# Nanobody substitutions against a putative pterin-4-alpha-carbinolamine dehydratase

The target was a putative bacterial pterin-4-alpha-carbinolamine dehydratase.

Target sequence: MSKLSERMSKPQPAGTPPLAQAKIDEYLKQVPGWEHRDGAIRKTYSFKNYYETVAFVNMVAWIAHREDHHPEMLMGYNKCQVAWNTHSVGGISMNDFICAAKIESLCLI

Starting nanobody, numbered sequentially rather than by an antibody scheme: EVQLVESGGGLVQPGRSLTLSCAASGSTFSTYIDGWYRQAPGKQRELVAAISPSLKMAADSVKGRFTISRDNAKNSIYLQMNSLRPEDTALYYCARDLVADYNKEYWGQGTQVTVSS

Here is the predicted structure of the unmutated complex.
């Protein structure tokens, strides 16, 4: 089974349905701490200070650029909630989990 | 204009180590995010590892085995690959993105890594 964080996002063909809840539950096991809530998969990250929070946001923006798939981010002084969904399918797609897994691969230098 | 040249690939036995190097030239005074990608025949290119000034990441399949690093004085990016497996066989590319201008990305031509008995 392919690891999610090493995969690349793919454009969803027209008419592609969102993932079924059973598949969402299965993939959530691969991204610990993420939850499916309010139409997106979400996780809130905490940091030591604002500089580390901004650095995280910039790295997530880079992931989004490379994947051509973009999250909603709600950033504060030392917290950032990241939320992924896929508007074109009207729900959650594999791309949402791929991007979440890439974020989970980040660590401080 | 940034030029990237990979080196250090080769044929190695499973369980051995290799260090890939990526020499950057024509560099500017900018903040970069650098990455290593790989592509096996018939497969899509996949991210292996990436590094920014304060954060790094590695794909789950190589976590604990591969380590990305960067030497700013030498303008070089490295990938230390330990405990190599046949499934690591691929053409390995380095890439450099400018943080301030995210549509400016640069790629090397790749270095082949083959893990076989």
């Amino acid at each position: 089974m392919s690891k999610l964080s090493e995969r690349m996002s793919k454009p969803q063909p027209a008419g592609t349905p969102p993932l079924a809840q059973a598949k969402i539950d299965e993939y959530l096991k691969q991204v610990p701490g993420w939850e499916h809530r309010d139409g997106a998969i979400r996780k809130t990250y905490s940091f030591k200070n604002y500089y580390e929070t901004v650095a995280f946001v910039n790295m997530v923006a880079w992931i989004a650029h490379r994947e051509d798939h973009h999250p909603e981010m709600l950033m504060g002084y030392n917290k950032c909630q990241v939320a992924w969904n896929t508007h074109s399918v009207g729900g959650i797609s594999m791309n949402d989990f791929i991007c979440a897994a890439k974020i989970e691969s980040l660590c401080l230098i | 204009e940034v030029q990237l040249v990979e080196s250090g690939g080769g044929l190695v036995q499973p369980g051995r180590s290799l260090t890939l190097s990526c020499a950057a030239s024509g560099s500017t005074f900018s903040t970069y995010i650098d990455g290593w990608y790989r592509q096996a025949p018939g497969k899509q290119r996949e991210l292996v590892a990436a590094i920014s000034p304060s954060l790094k990441m590695a794909a789950d399949s190589v976590k604990g085995r591969f380590t990305i690093s960067r030497d700013n004085a030498k303008n070089s990016i490295y990938l230390q690959m330990n405990s190599l497996r046949p499934e690591d066989t691929a053409l390995y590319y380095c890439a450099r993105d400018l943080v301030a201008d995210y549509n400016k990305e640069y790629w090397g031509q790749g270095t082949q890594v083959t893990v076989s008995s």

Every structure and outcome here came from computational prediction, and none was measured.

## 1. S54→W and Y102→T

The first trial paired S54→W in the binder's CDR2 with Y102→T in CDR3, and predicted binding appeared about the same. Neither the starting design nor the variant could be placed reliably on the target, so we had no contacts to interpret. The starting design remained the current lead.

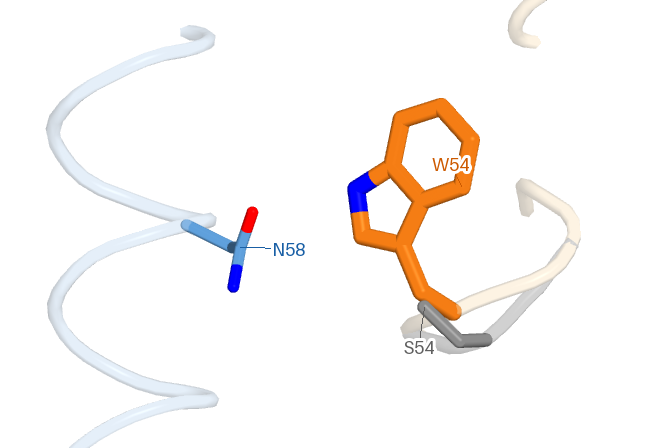
S54→W near target N58, with the old binder laid onto the new pose, the old side chain gray, the new one orange and target residues blue. Throughout, dashed lines are the polar contacts of just the one model drawn; a bond that most other predictions lack is treated as absent in the text.

## 2. I33→L and D97→V

With I33→L in CDR1 and D97→V in CDR3, the target was predicted to be held far more tightly. Now we had a credible pose. Binder L33 lay against target N58, M59 and W62, all helical residues, and binder V97 also met W62. Trading a charged aspartate for valine plausibly suited that aromatic ring, although this trial could not divide the credit. Both substitutions entered the current lead.

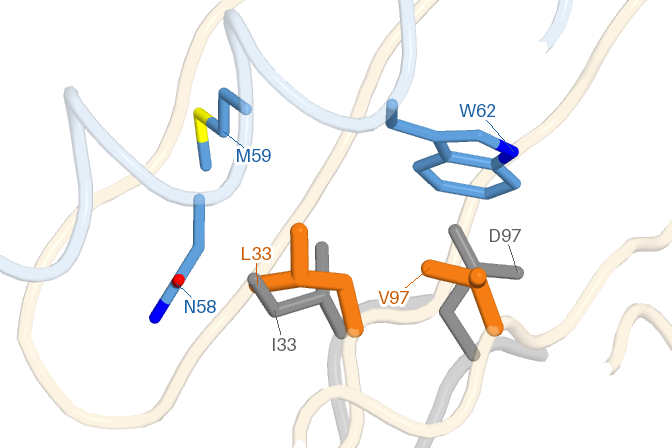
I33→L and D97→V beside target N58, M59 and W62, with the old binder laid onto the new pose.

## 3. R96→K and E105→Q

After R96→K and E105→Q, both in CDR3, predicted affinity fell steeply. Binder R96 had only grazed target W62, but binder E105 had hydrogen-bonded to it, rested against target H65 and formed a salt bridge with target R66. The variant had no dependable pose. Neutral glutamine cannot make that salt bridge, which offered a likely reason, though neither substitution was isolated. Both were dropped.

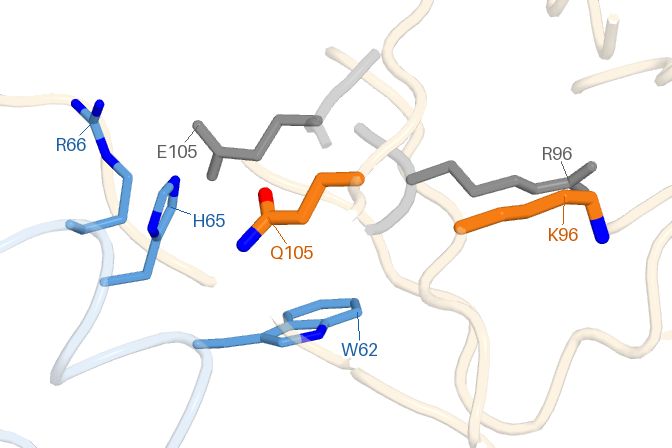
E105→Q and R96→K near target W62, H65 and R66.

## 4. R96→N and Y102→K

R96→N with Y102→K appeared to impair predicted binding severely. Binder N96 lost the arginine's faint contact with target W62. Where the tyrosine had only brushed target H65, binder K102 lay against it and hydrogen-bonded to its backbone. Elsewhere, binder L47 gained target W62, but binder A50, L55 and M57 lost target M59, F56 and L106, respectively. Those hydrophobic losses may have outweighed the gains, and the current lead stood.

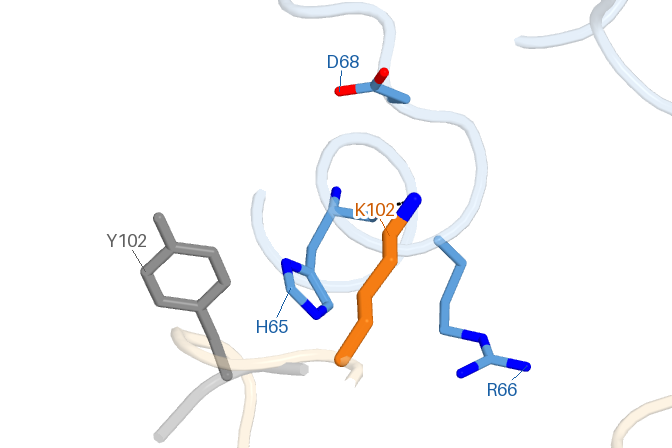
Y102→K near target H65, R66 and D68, with the old binder laid onto the new pose.

## 5. G35→F and Y102→L

With G35→F in CDR1 and Y102→L in CDR3, a tighter hold on the target was expected. Glycine had scarcely reached target W62, whereas binder F35 pressed against both M59 and W62. Binder L102 settled against target A61 and H65, with a backbone hydrogen bond to H65.

Around target W62, binder Y37 exchanged packing for a hydrogen bond, E105 gained packing and L33 lost it. Fuller coverage of the helix probably helped, and the pair joined the current lead.

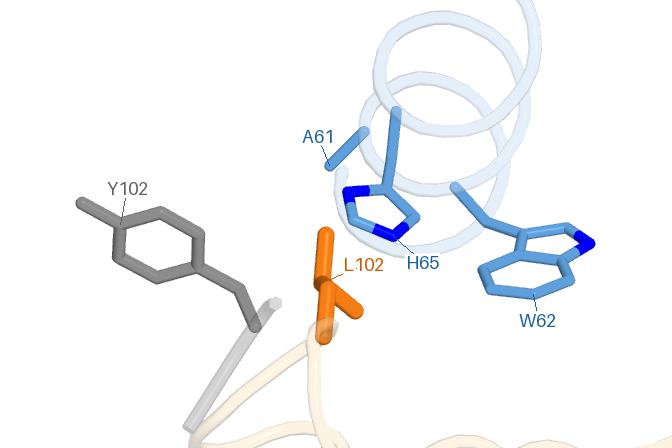
Y102→L beside target A61, W62 and H65.

## 6. F35→Y and S54→G

Following F35→Y and S54→G, computed affinity decreased sharply. Binder Y35 kept target W62 but lost M59. Binder S54 had rested on target Y51, while glycine only skimmed Y51, E52 and A55. An added hydroxyl in a hydrophobic spot could have been responsible, as could a more flexible CDR2. Neither substitution was kept.

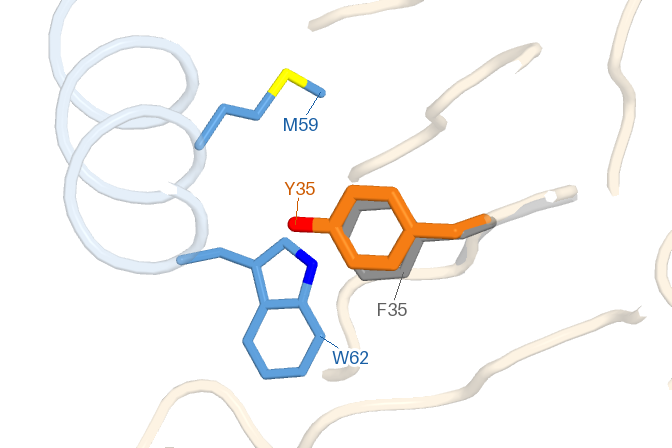
F35→Y beside target M59 and W62.

## 7. V97→T and L102→P

V97→T with L102→P appeared to weaken modelled binding. Binder T97 still met target W62, but binder P102 only grazed W62 and H65, without the leucine's A61 contact or backbone hydrogen bond. Binder N103 picked up target H65, and binder L55 replaced F35 on target M59. Proline may have reshaped the loop, or polar threonine may have suited the tryptophan less well. The current lead was unchanged.

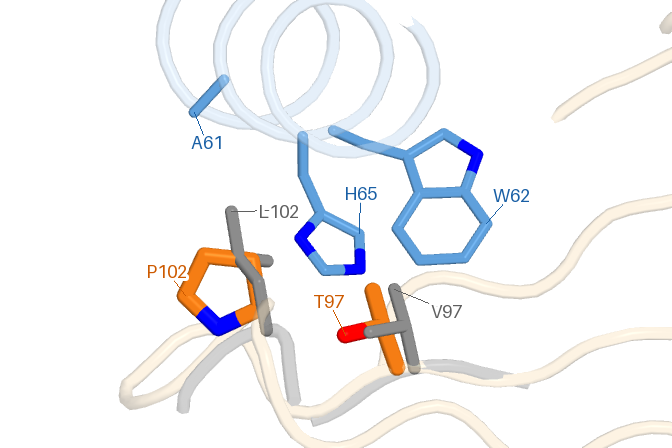
L102→P and V97→T near target A61, W62 and H65.

## 8. L33→I

With L33→I, which restored the starting residue, the target was predicted to be held more tightly. Both isomers touched target N58 and M59, so the direct contacts did not explain the gain. Elsewhere, binder V99 gained target N58 and binder L102 gained target W62, while binder E105 lost a hydrogen bond to target H65 and binder W107 left target W62.

This became the current lead. It also suggested that D97→V had driven the gain in trial 2, although the surrounding residues had since changed.

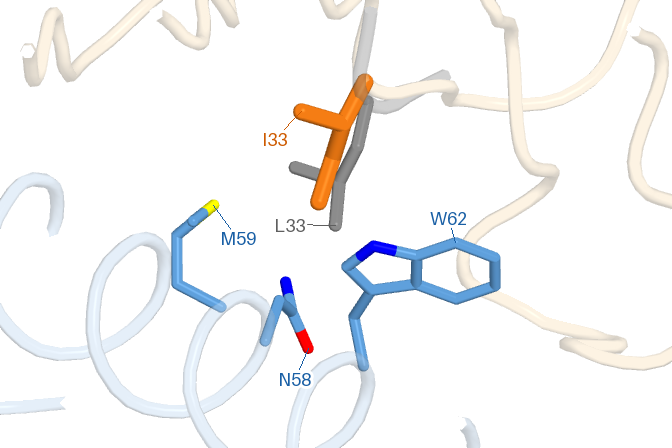
L33→I beside target N58, M59 and W62.

## 9. M57→I

After M57→I in CDR2, predicted affinity decreased. Binder M57 had bridged target M59 on the helix and L106, C107 and L108 on a strand. Isoleucine kept all but C107, while binder L47 lost target L106 and binder L55 lost target F56. Hydrophobicity alone seemed insufficient here, with methionine's length and flexibility probably fitting better than a short, branched chain. Methionine stayed.

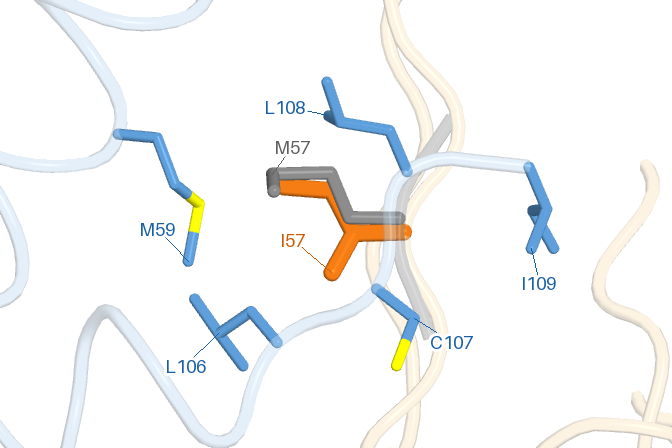
M57→I near target M59, L106, C107, L108 and I109.

## 10. F35→W

F35→W appeared to impair predicted binding greatly. Tryptophan met target M59 and W62 just as phenylalanine had, and binder L55 and W107 even gained contacts. However, binder V99 lost target N58, binder L102 lost target W62, and binder E46 came close to the like-charged target E6. The larger ring may have nudged the wider interface out of fit. It was not kept.

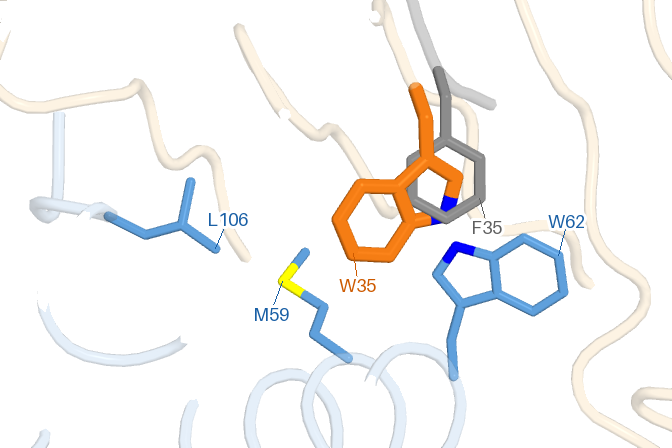
F35→W beside target M59, W62 and L106.

## 11. S52→G and S54→R

With S52→G and S54→R in CDR2, a far weaker hold was predicted. Locally, things looked attractive: binder R54 lay against target Y51 and A55, formed a salt bridge with target E52 and shared a backbone hydrogen bond with target I109. Binder position 52 made only glancing contacts either way.

But the pose shifted. Binder I33, L47 and A50 gathered on target W62, while I33 lost target N58, binder F35 lost target M59 and binder Y37 lost its hydrogen bond. That rearrangement probably cost more than the salt bridge offered, and the pair was dropped.

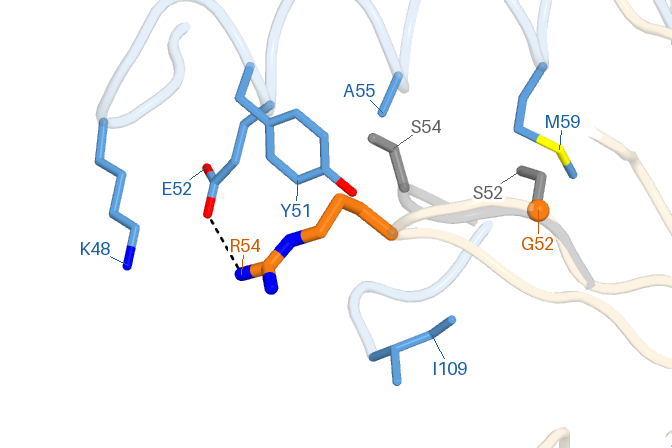
S54→R and S52→G near target Y51, E52, A55, M59 and I109, with the old binder laid onto the new pose.

## 12. L102→H

Following L102→H, expected affinity dropped a long way. Binder L102 had covered target A61, W62 and H65 and made a backbone hydrogen bond to H65. Histidine maintained no contact at all. Because this substitution came alone, we could tie the loss to this position, where a flat, polar ring apparently fitted worse than leucine. Leucine stayed.

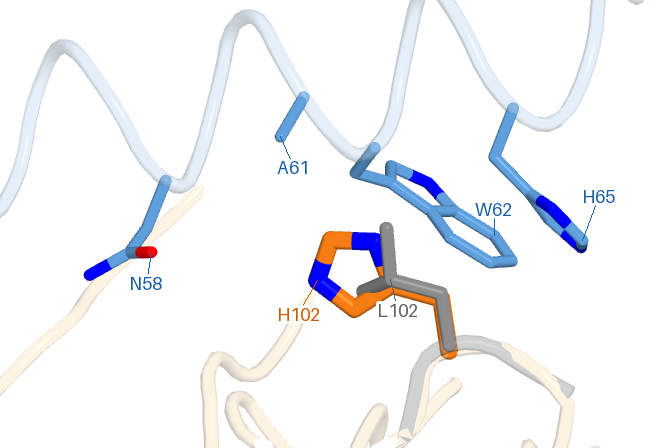
L102→H near target N58, A61, W62 and H65.

## 13. F35→I

F35→I appeared to weaken computed binding severely. Binder I35 touched target W62 but not M59, and the pose moved. Binder I33, L47 and A50 again closed on target W62, while binder Y37 lost its hydrogen bond and binder Q44 left target M8. With tryptophan seemingly too large and isoleucine too short, this site looked selective for shape. The current lead kept phenylalanine.

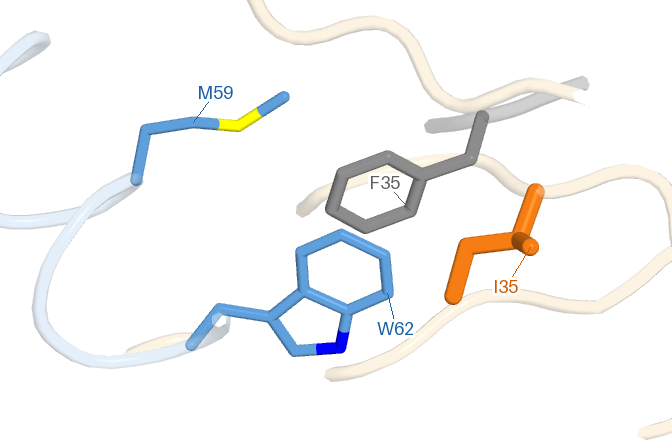
F35→I beside target M59 and W62.

## 14. F35→G and P53→G

With F35→G in CDR1 and P53→G in CDR2, the target was expected to be held much more weakly. Binder G35 lost target M59 and hardly reached W62. Binder I33 and Y37 moved against that tryptophan, but Y37's hydrogen bond disappeared, as did the contacts of binder L102 with target W62 and binder S54 with target Y51. Losing the ring was a plausible cause. Binder position 53 had no lasting contact either way, though glycine there might have loosened the loop. Both were discarded.

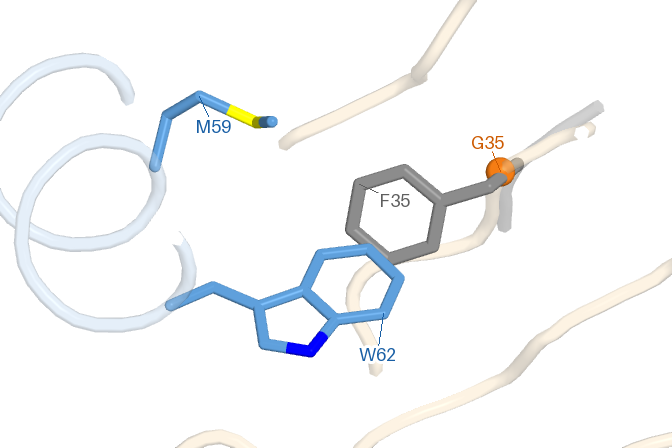
F35→G beside target M59 and W62.

## 15. E105→W

After E105→W, predicted affinity decreased drastically. Binder E105 had rested on target W62 and paired with the positive charge of target R66. With tryptophan, the binder could no longer be placed reliably. Bulk may have contributed, but the glutamine variant in trial 3 had also lost its pose, which pointed toward the missing negative charge. Glutamate stayed.

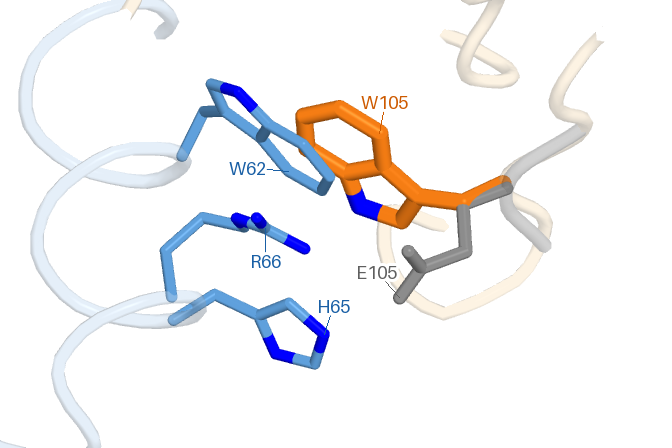
E105→W near target W62, H65 and R66, with the variant laid onto the earlier design's pose.

## 16. A50→W and L102→E

A50→W in CDR2 with L102→E in CDR3 appeared to impair modelled binding heavily. Binder W50 kept the alanine's contact with target M59 and added target A55, but binder I33 and M57 both lost M59, perhaps crowded out. Binder E102 held on to none of the leucine's partners. Either substitution could have done the damage, and neither was carried forward.

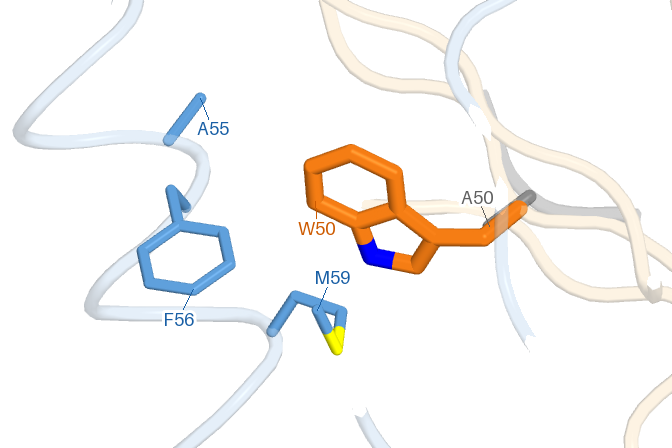
A50→W beside target A55, F56 and M59.

## 17. N103→D

With N103→D in CDR3, the target was predicted to be held about equally tightly. Binder N103 had only brushed target H65, while aspartate hydrogen-bonded to it. Such a bond competes with bonds to water, which may be why it brought no clear benefit. The current lead kept asparagine.

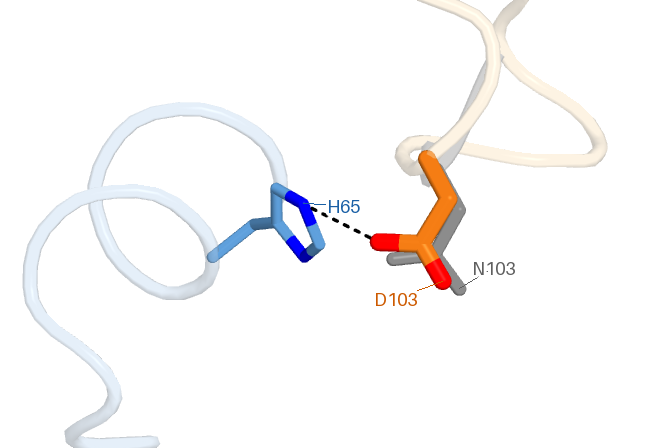
N103→D beside target H65.

## 18. S52→D and L102→P

Following S52→D and L102→P, computed affinity fell sharply. Binder D52 sat more firmly against target A55 than serine had. Binder P102 kept its packing and backbone hydrogen bond with target H65 but lost A61 and W62. Although binder L55 and M57 gained contacts, binder F35 lost target M59 and binder D60 lost its packing on target S105. As in trial 7, proline may have covered the helix poorly, though a charge beside alanine could also have hurt. The pair was not kept.

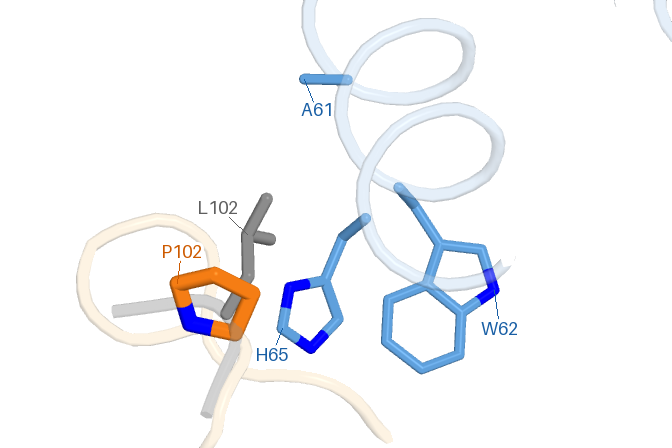
L102→P beside target A61, W62 and H65.

## What this target wanted from a binder

The best design overall came from trial 8, with predicted binding far better than the start. It differed from the start by G35→F, D97→V and Y102→L.

Final sequence: EVQLVESGGGLVQPGRSLTLSCAASGSTFSTYIDFWYRQAPGKQRELVAAISPSLKMAADSVKGRFTISRDNAKNSIYLQMNSLRPEDTALYYCARVLVADLNKEYWGQGTQVTVSS

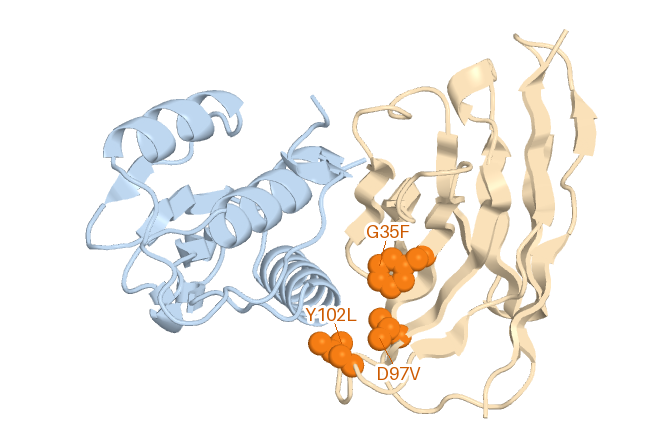
The whole final complex, with the target pale blue, the binder pale orange and the side chains that differ from the start as orange spheres.

The predictions favored a close, largely hydrophobic fit over the target helix from N58 to H65. On the binder, that meant isoleucine at 33, phenylalanine at 35 spanning target M59 and W62, valine at 97 against target W62, and leucine at 102 across target A61, W62 and H65. Polar contacts framed this patch, with binder Y37 hydrogen-bonding to target W62 and the negative charge of binder E105 meeting target R66.

They also favored a grip on the target's C-terminal stretch. Binder K56, A58 and D60 paired backbone to backbone with target I109, C107 and S105, respectively. Binder L55 and the long, flexible M57 linked that region to the helix.

The predictions argued against a larger or smaller side chain at binder position 35, a short, branched one at 57, a polar one at 102 and loss of the acid at 105. Tyrosine at 35, proline at 102, bulk at 50, and glycine or charge within 52 to 54 also fared poorly, though only in paired substitutions. Throughout, the predictions favored preserving the packing around target M59 and W62 over adding a hydrogen bond or salt bridge at its expense.